Nanobody recognition of a head-tail adaptor

Target, a head-tail adaptor: MNDILELISFSNTVNERGNIIKSKQYNSVFANKKSISQSEFYEAEKLGFKPSFRFEMYSSEYNDELFARYEGTEYKVLKTYKNSIDKIELTLEGVEDVK

Starting nanobody: DVQLVESGGGLVQPGGSLRLSCAASGRTFGIDFMGWFRQAPGKAREFVVAISRDGLTDDAVSLEGRFTISRDNAKNTVYLQINSLRPEDTAVYYCASDWWSDSDEVEVRGYWLYWGQGTLVTVSS

A model of the two together, with the target as the first chain:
């Protein structure tokens, strides 16, 4: 596997006032970048999505994270596909600013 | 966008109970915390309770545990069970949620991006 993908989860701590602080946590995994086919890209665009990347990683290292960071940029996990006994593919879409 | 719709408000007697619901729709994928606030007539809006996607809760201490939040992630819905109702609980109750944030760290009680329109709870006195 030739790439590093950072899976994003949230960690909750309690501050000195007893309030919950939510923090992003990054977990690095090895992954292989995969092509998105022309037909799949076209079908996703018809539904209003613009997939940016697809990665294959070990499924045992994926814990249903909703976001990932690749090369310093954050993406949401658009869909997953378990393509074998031990591998899972993640299709990533760019994160739009929260309105 | 995310839309939040509250229901379940009404008129109750002191000592009674109510169950409020809040259903989220739209781009709910990025919601982690959902919670409840209330605003009594002439008062500032105050935090009541919140719950994360994983079930972690944050309760306002002043409410003495009379308010219980629960969540059904499959329905994108949170519930607020209000027990032992008192006249001072009369308020409009608002549902709120976060969504994915560009900040690495946020205080949960201070970060609420989406709001419902509210549901009125009246406790007769």
């Amino acid at each position: 596997m030739n790439d590093i993908l950072e899976l994003i989860s949230f960690s909750n701590t309690v501050n000195e006032r007893g309030n919950i602080i939510k923090s992003k946590q990054y977990n690095s995994v090895f992954a292989n970048k995969k092509s998105i086919s022309q037909s799949e890209f076209y079908e996703a665009e018809k539904l209003g999505f613009k997939p940016s990347f697809r990665f294959e990683m070990y499924s045992s290292e994926y814990n249903d994270e909703l976001f990932a960071r690749y090369e310093g940029t954050e993406y949401k996990v658009l869909k997953t596909y378990k393509n074998s006994i031990d591998k899972i593919e993640l299709t990533l879409e760019g994160v739009e600013d929260v309105k | 966008d995310v839309q939040l719709v509250e229901s379940g408000g009404g008129l109750v007697q002191p000592g009674g109970s109510l169950r409020l619901s809040c259903a989220a729709s739209g781009r709910t994928f990025g919601i982690d915390f959902m919670g409840w606030f209330r605003q009594a007539p002439g008062k500032a809006r105050e935090f009541v309770v919140a719950i994360s996607r994983d079930g972690l809760t944050d309760d306002a201490v002043s409410l003495e545990g009379r308010f219980t939040i629960s969540r059904d992630n499959a329905k994108n819905t949170v519930y607020l069970q209000i027990n032992s109702l008192r006249p001072e609980d009369t308020a409009v109750y608002y549902c709120a949620s976060d969504w994915w944030s560009d900040s690495d760290e946020v205080e949960v009680r201070g970060y609420w991006l989406y709001w419902g329109q509210g549901t009125l709870v009246t406790v007769s006195s």

The site lies on the target's strands and adjoining loops. It mixes nonpolar residues, including Phe10, Ile20, Leu66, Phe67 and Val95, with polar ones such as Asn12, Lys22, Lys24 and Asp64. Numbering is sequential along each chain and follows no antibody scheme. Every structure and binding outcome here comes from computation, not experiment.

Trial 1. The starting nanobody has no reliable modelled pose. In its third binding loop, CDR3, the changes are glutamate 105 to serine and valine 106 to glutamate. Predicted affinity is lower, and the starting design stays. The pose remains uncertain, so contacts offer no explanation.

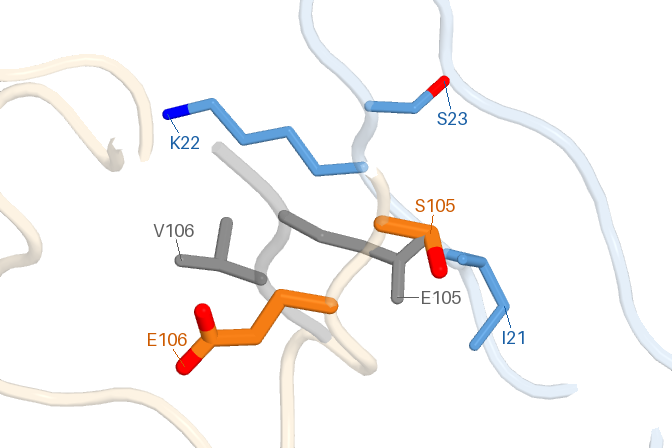
Glutamate 105 to serine and valine 106 to glutamate, old side chains gray and new orange, with target Ile21, Lys22 and Ser23 in blue. Each close-up shows one of several predicted models, with close polar atoms joined by dashes; the text counts only contacts that most of the models share.

Trial 2. CDR3, still without assignable contacts, changes tryptophan 100 to proline and tryptophan 112 to tyrosine. Predicted affinity is much higher, making this the best design so far. Pro100 rests against target Phe10 and Phe67, while Tyr112 makes no lasting contact. Proline may stiffen the loop while offering those rings a nonpolar surface, but either change could be responsible.

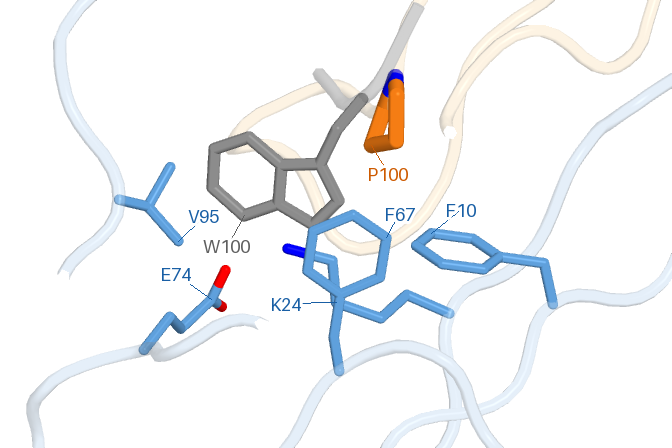
Tryptophan 100 to proline, with target Phe10 and Phe67.

Trial 3. The changes are aspartate 102 to leucine and tyrosine 111 to glutamine. Asp102 grazes target Lys24; Tyr111 has no steady partner. Predicted affinity is higher, and both are kept. Leu102 lies against target Phe67, Glu74 and Val95, its backbone hydrogen-bonding to Lys24, and binder Asp104 gains a salt bridge to that lysine. Gln111 stays unengaged, so covering this largely nonpolar patch plausibly outweighs contacts lost by binder Phe29 and Ser101.

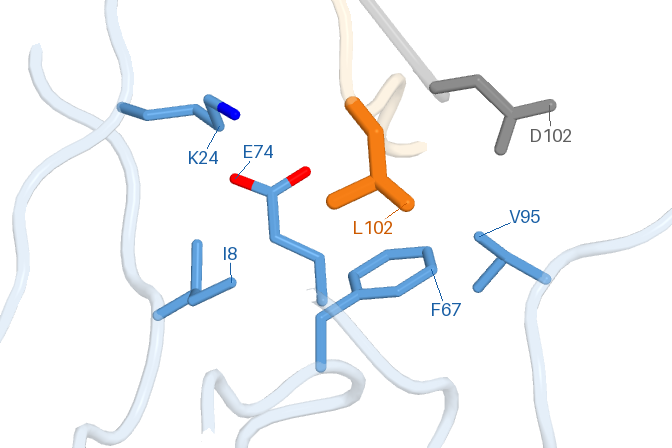
Aspartate 102 to leucine, with target Lys24, Phe67, Glu74 and Val95.

Trial 4. Leucine 56 to histidine in CDR2 accompanies glutamate 105 to isoleucine. The old residues contact target Ile20 and Ile21, respectively. Predicted affinity is much lower, and neither is kept. Ile105 still meets Ile21, but His56 leaves Ile20, and binder Asp104 loses its backbone bond with target Lys24. A polar ring probably suits Ile20 less than leucine does.

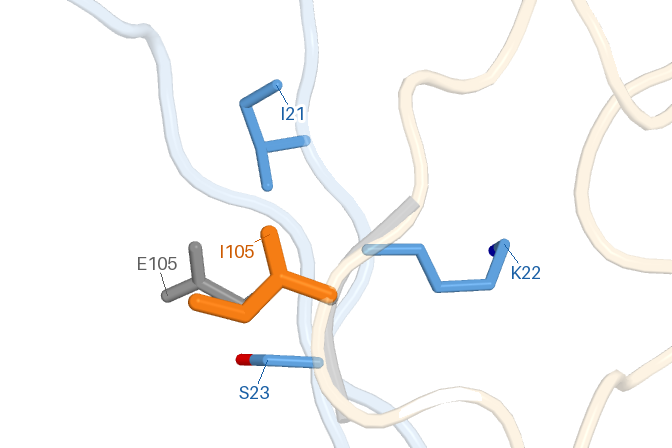
Glutamate 105 to isoleucine, with target Ile21, Lys22 and Ser23.

Trial 5. Leucine 56 to isoleucine and aspartate 58 to asparagine alter CDR2 residues resting on target Ile20. Predicted affinity is much lower, so both are dropped. Asn58 holds its contact, Ile56 only brushes Ile20, and the pose shifts. Shape may matter here as much as hydrophobicity, although the lost charge could contribute.

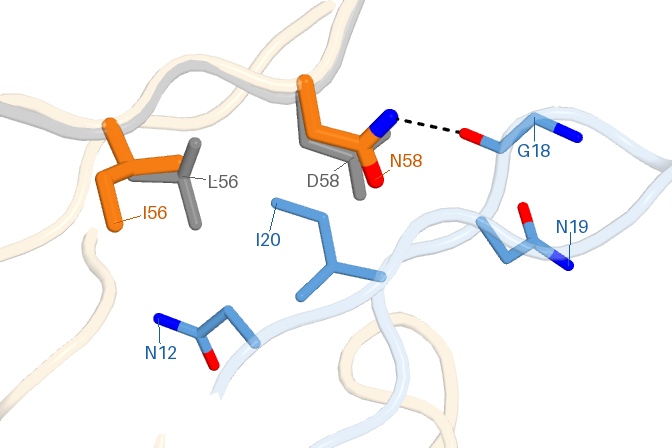
Leucine 56 to isoleucine and aspartate 58 to asparagine, with target Asn19 and Ile20.

Trial 6. CDR3 changes glutamate 105 to tyrosine and valine 106 to phenylalanine. Glu105 touches target Ile21, and Val106 pairs backbones with target Lys22. The variant has lower predicted affinity and is set aside. Both interactions survive and others appear, including Phe106 against Lys22, but binder Asp104 loses its backbone bond with target Lys24. The larger rings may strain the loop.

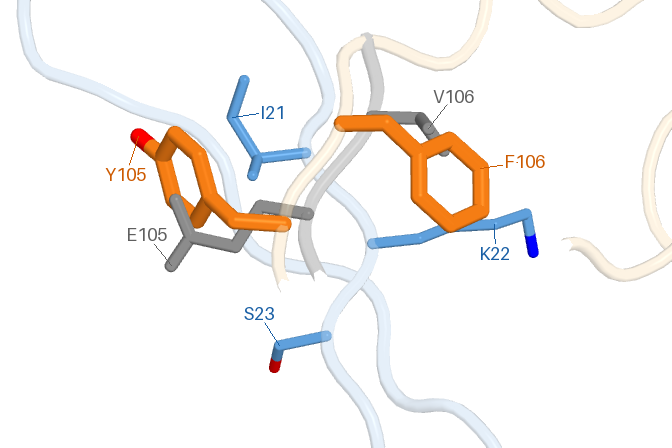
Glutamate 105 to tyrosine and valine 106 to phenylalanine, with target Ile21 and Lys22.

Trial 7. Next come leucine 102 to valine and aspartate 104 to glycine. Leu102 covers the target's Phe67 patch, while Asp104 holds target Lys24 through backbone and charge. With predicted affinity lower, neither stays. Val102 keeps its backbone bond but seems too short for the patch, and Gly104 makes only glancing contacts. Either loss could explain the result.

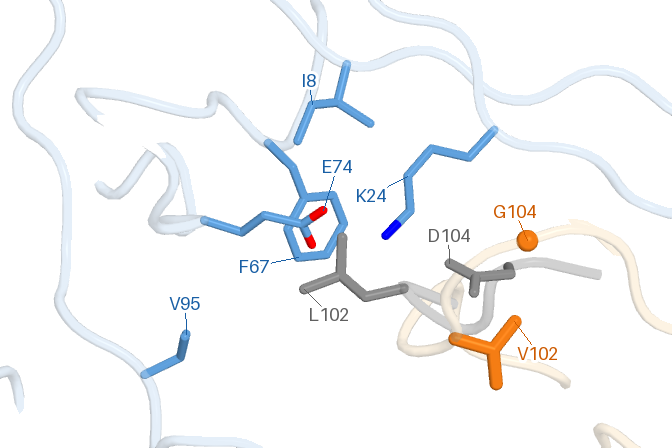
Leucine 102 to valine and aspartate 104 to glycine, with target Lys24, Phe67 and Val95.

Trial 8. Proline 100 to tryptophan and leucine 102 to aspartate restore starting residues. Pro100 contacts target Phe10, Leu66 and Phe67, and Leu102 covers Phe67, Glu74 and Val95. Predicted affinity is about the same, and the best design so far stands. In a shifted pose, Trp100 spreads over leucine's former patch and hydrogen-bonds to Glu74, perhaps offsetting Asp102's approach to the like-charged target Asp97. Proline thus appears dispensable when Gln111 and Tyr112 are present.

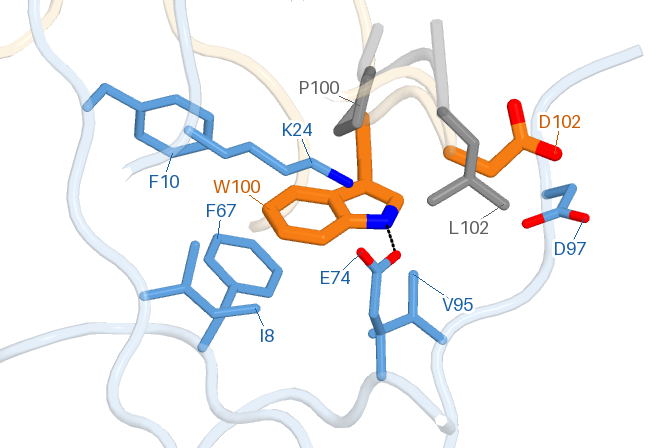
Proline 100 to tryptophan and leucine 102 to aspartate, with target Phe67, Glu74 and Asp97.

Trial 9. Aspartate 58 to methionine joins serine 103 to tyrosine. Asp58 lies against target Ile20, and Ser103 skims target Lys24. Much lower predicted affinity rules the pair out. The new residues make similar contacts, and binder Glu107 gains a hydrogen bond to target Asn19, so the contacts leave the drop unexplained.

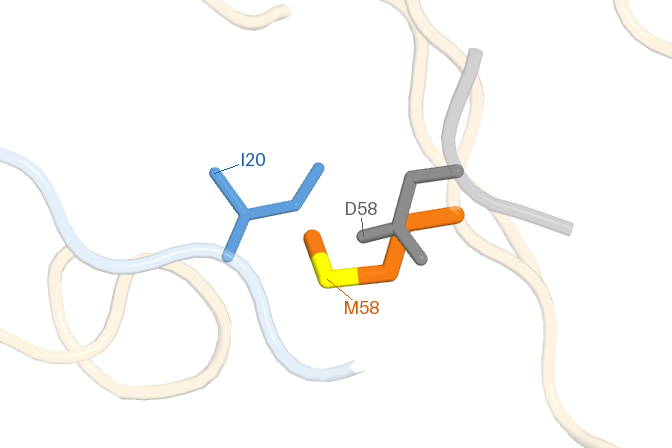
Aspartate 58 to methionine, with target Ile20.

Trial 10. The changes are phenylalanine 29 to methionine in CDR1 and serine 52 to tyrosine in CDR2. Phe29 leans on target Leu66; Ser52 just reaches target Asn12. Predicted affinity is much lower, and both are discarded. No reliable pose emerges, so crowding by tyrosine is only a guess.

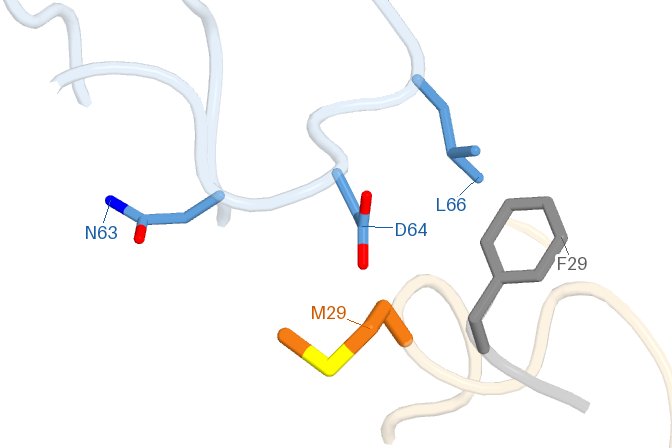
Phenylalanine 29 to methionine, with target Asn63, Asp64 and Leu66.

Trial 11. Phenylalanine 33 to methionine comes with threonine 57 to methionine. Phe33, in CDR1, sits against target Asn12 and Ile20, while Thr57 grazes Ile20. Predicted affinity is lower, and the old residues stay. Both methionines merely brush Ile20, suggesting that a flexible chain fills this space less well than a flat ring.

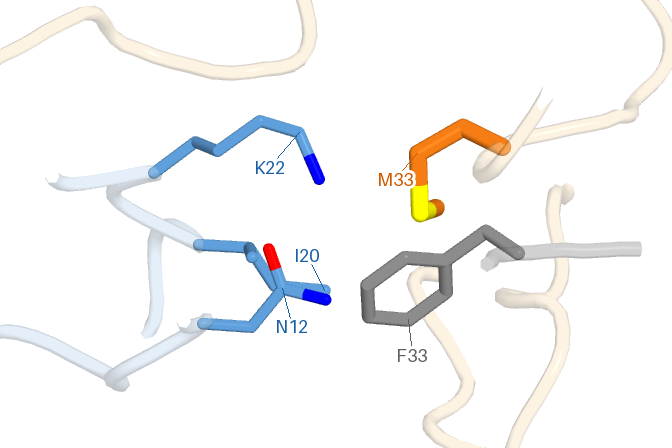
Phenylalanine 33 to methionine, with target Asn12, Ile20 and Lys22.

Trial 12. Phenylalanine 33 to leucine replaces the same ring, and serine 103 to phenylalanine replaces a light contact with target Lys24. The pair gives much lower predicted affinity and is dropped. The pose becomes uncertain, leaving no contacts from which to apportion the loss.

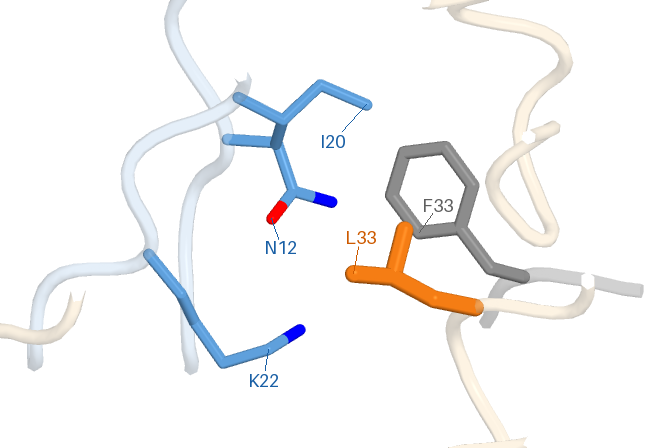
Phenylalanine 33 to leucine, with target Asn12, Ile20 and Lys22.

Trial 13. Phenylalanine 33 to tyrosine and leucine 102 to asparagine alter the residues on target Ile20 and the Phe67 patch, respectively. Predicted affinity is much lower; neither is retained. Tyr33 keeps Ile20 and hydrogen-bonds to target Asn12, but Asn102 leaves the patch. The pose shifts, breaking binder Asp32's bond to Asn12 and binder Asp104's salt bridge. Uncovering the nonpolar patch probably contributes.

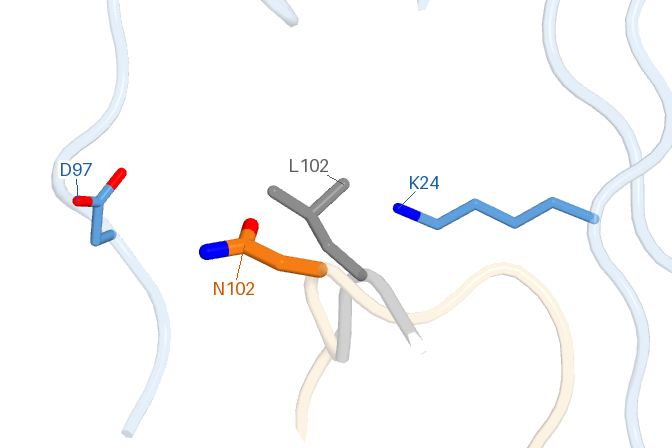
Leucine 102 to asparagine, with target Lys24 and Asp97.

Trial 14. Leucine 56 to glycine and aspartate 104 to methionine replace partners of target Ile20 and Lys24, respectively. Predicted affinity comes out much lower, and both are rejected. Gly56 loses Ile20, while Met104 keeps the backbone bond but cannot form a salt bridge. Binder Asp98 also loses its bridge to target Lys22. These losses apparently outweigh contacts gained elsewhere.

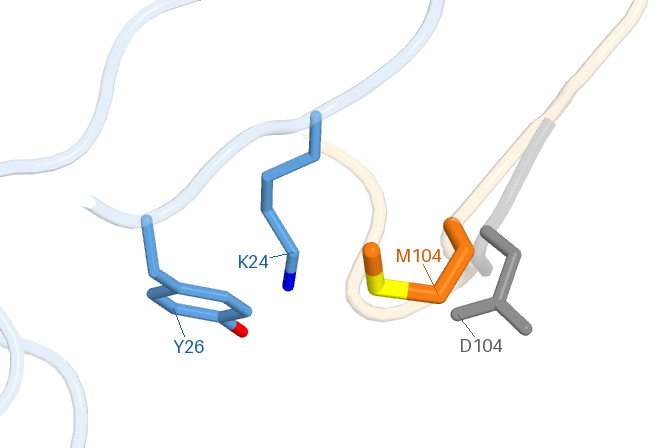
Aspartate 104 to methionine, with target Lys24 and Tyr26.

Trial 15. CDR3 changes serine 101 to threonine and leucine 102 to isoleucine. Ser101 skims target Phe10, and Leu102 spans target Phe67, Glu74 and Val95. Lower predicted affinity leaves the best design so far in place. Thr101 touches only lightly; Ile102 keeps the backbone bond but covers just Phe67. As with valine, branching near the backbone may limit its reach.

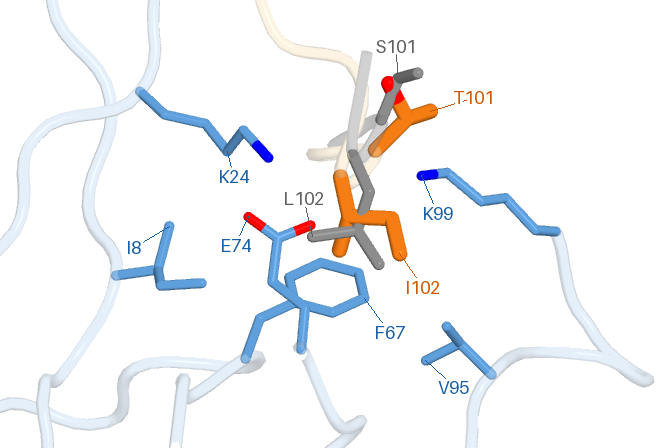
Serine 101 to threonine and leucine 102 to isoleucine, with target Phe67, Glu74 and Val95.

Trial 16. Phenylalanine 33 to proline is paired with serine 101 to histidine. Phe33 meets target Asn12 and Ile20, and Ser101 brushes target Phe10. Predicted affinity is much lower, and neither carries forward. No dependable pose remains; proline may distort CDR1, or histidine may crowd the interface.

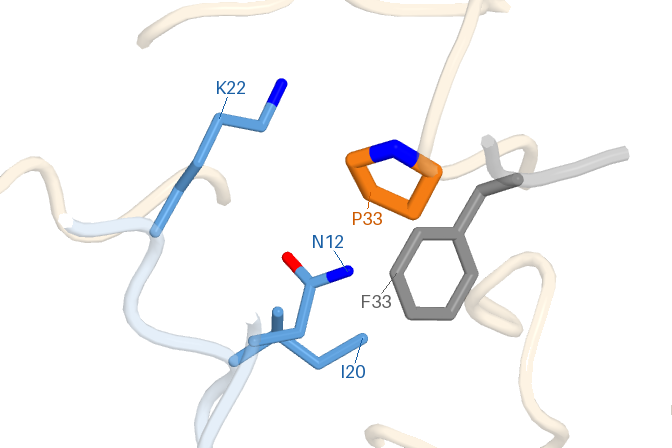
Phenylalanine 33 to proline, with target Asn12, Ile20 and Lys22.

Trial 17. Phenylalanine 29 to tyrosine and aspartate 58 to glutamine alter residues touching target Leu66 and Ile20, respectively. Predicted affinity is lower, so both are dropped. Those contacts persist and binder Glu107 engages target Asn19, but binder Asp104 loses its backbone bond with target Lys24. That loss, or the missing charge at 58, may be the cost.

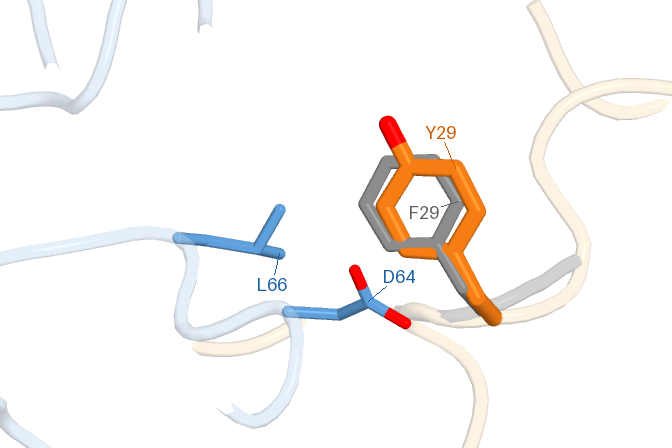
Phenylalanine 29 to tyrosine, with target Asp64 and Leu66.

Trial 18. The changes are glycine 30 to tyrosine in CDR1 and glutamate 107 to aspartate in CDR3. Gly30 grazes target Leu66, and Glu107 rests on target Ile21. Predicted affinity is higher, and both are kept. Tyr30 lies against target Asp64 and Leu66 and hydrogen-bonds to the Asp64 backbone, while Asp107 touches only lightly. Binder Phe29 moves from Leu66 to Asp64, and binder Asp104 trades its salt bridge and backbone pairing with target Lys24 for packing and a side-chain bond to that residue's backbone. Tyrosine's added surface is a likely, though unisolated, cause.

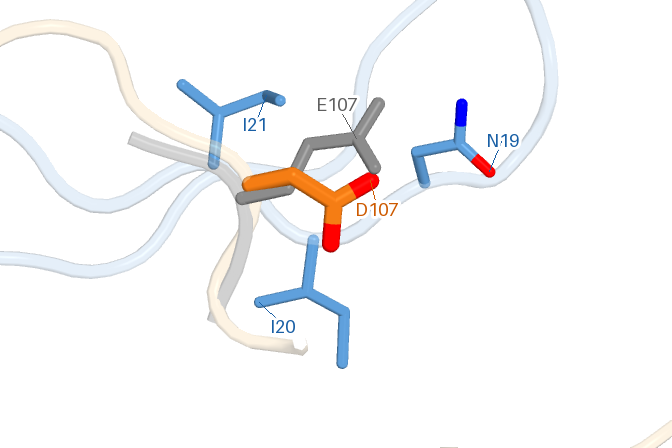
Glutamate 107 to aspartate, with target Asn19, Ile20 and Ile21.

The best design overall carries Tyr30, Pro100, Leu102, Asp107, Gln111 and Tyr112. Its predicted affinity is much higher than the starting nanobody's, and its interface is modelled with moderate confidence.

Final nanobody: DVQLVESGGGLVQPGGSLRLSCAASGRTFYIDFMGWFRQAPGKAREFVVAISRDGLTDDAVSLEGRFTISRDNAKNTVYLQINSLRPEDTAVYYCASDWPSLSDEVDVRGQYLYWGQGTLVTVSS

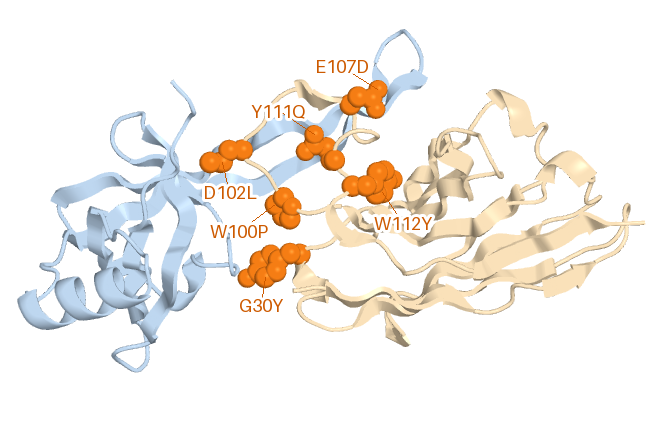
The final complex, target pale blue and binder pale orange, with changed side chains as orange spheres.

The predictions favor a binder that covers the target's nonpolar patches with closely fitting side chains. Pro100 meets target Phe10 and Leu66, and Leu102 covers target Phe67 and Val95, although Trp100 with Asp102 does about as well. Target Ile20 is best served by binder Phe33, Leu56 and Asp58, and the target's Asp64 loop appears to suit a hydrogen-bonding aromatic residue at position 30. Binder Asp32 and Asp98 complement the charge of target Lys22, Asp104 engages target Lys24, and the backbone at 105, 106 and 108 pairs with the target strand bearing Ile20 and Lys22.

The predictions disfavor shorter, polar or beta-branched residues at 102 alongside Pro100, bulky rings at 103, 105 and 106, and even conservative replacements at 33, 56 and 58. Because every trial pairs its changes, these preferences at single positions remain inferences.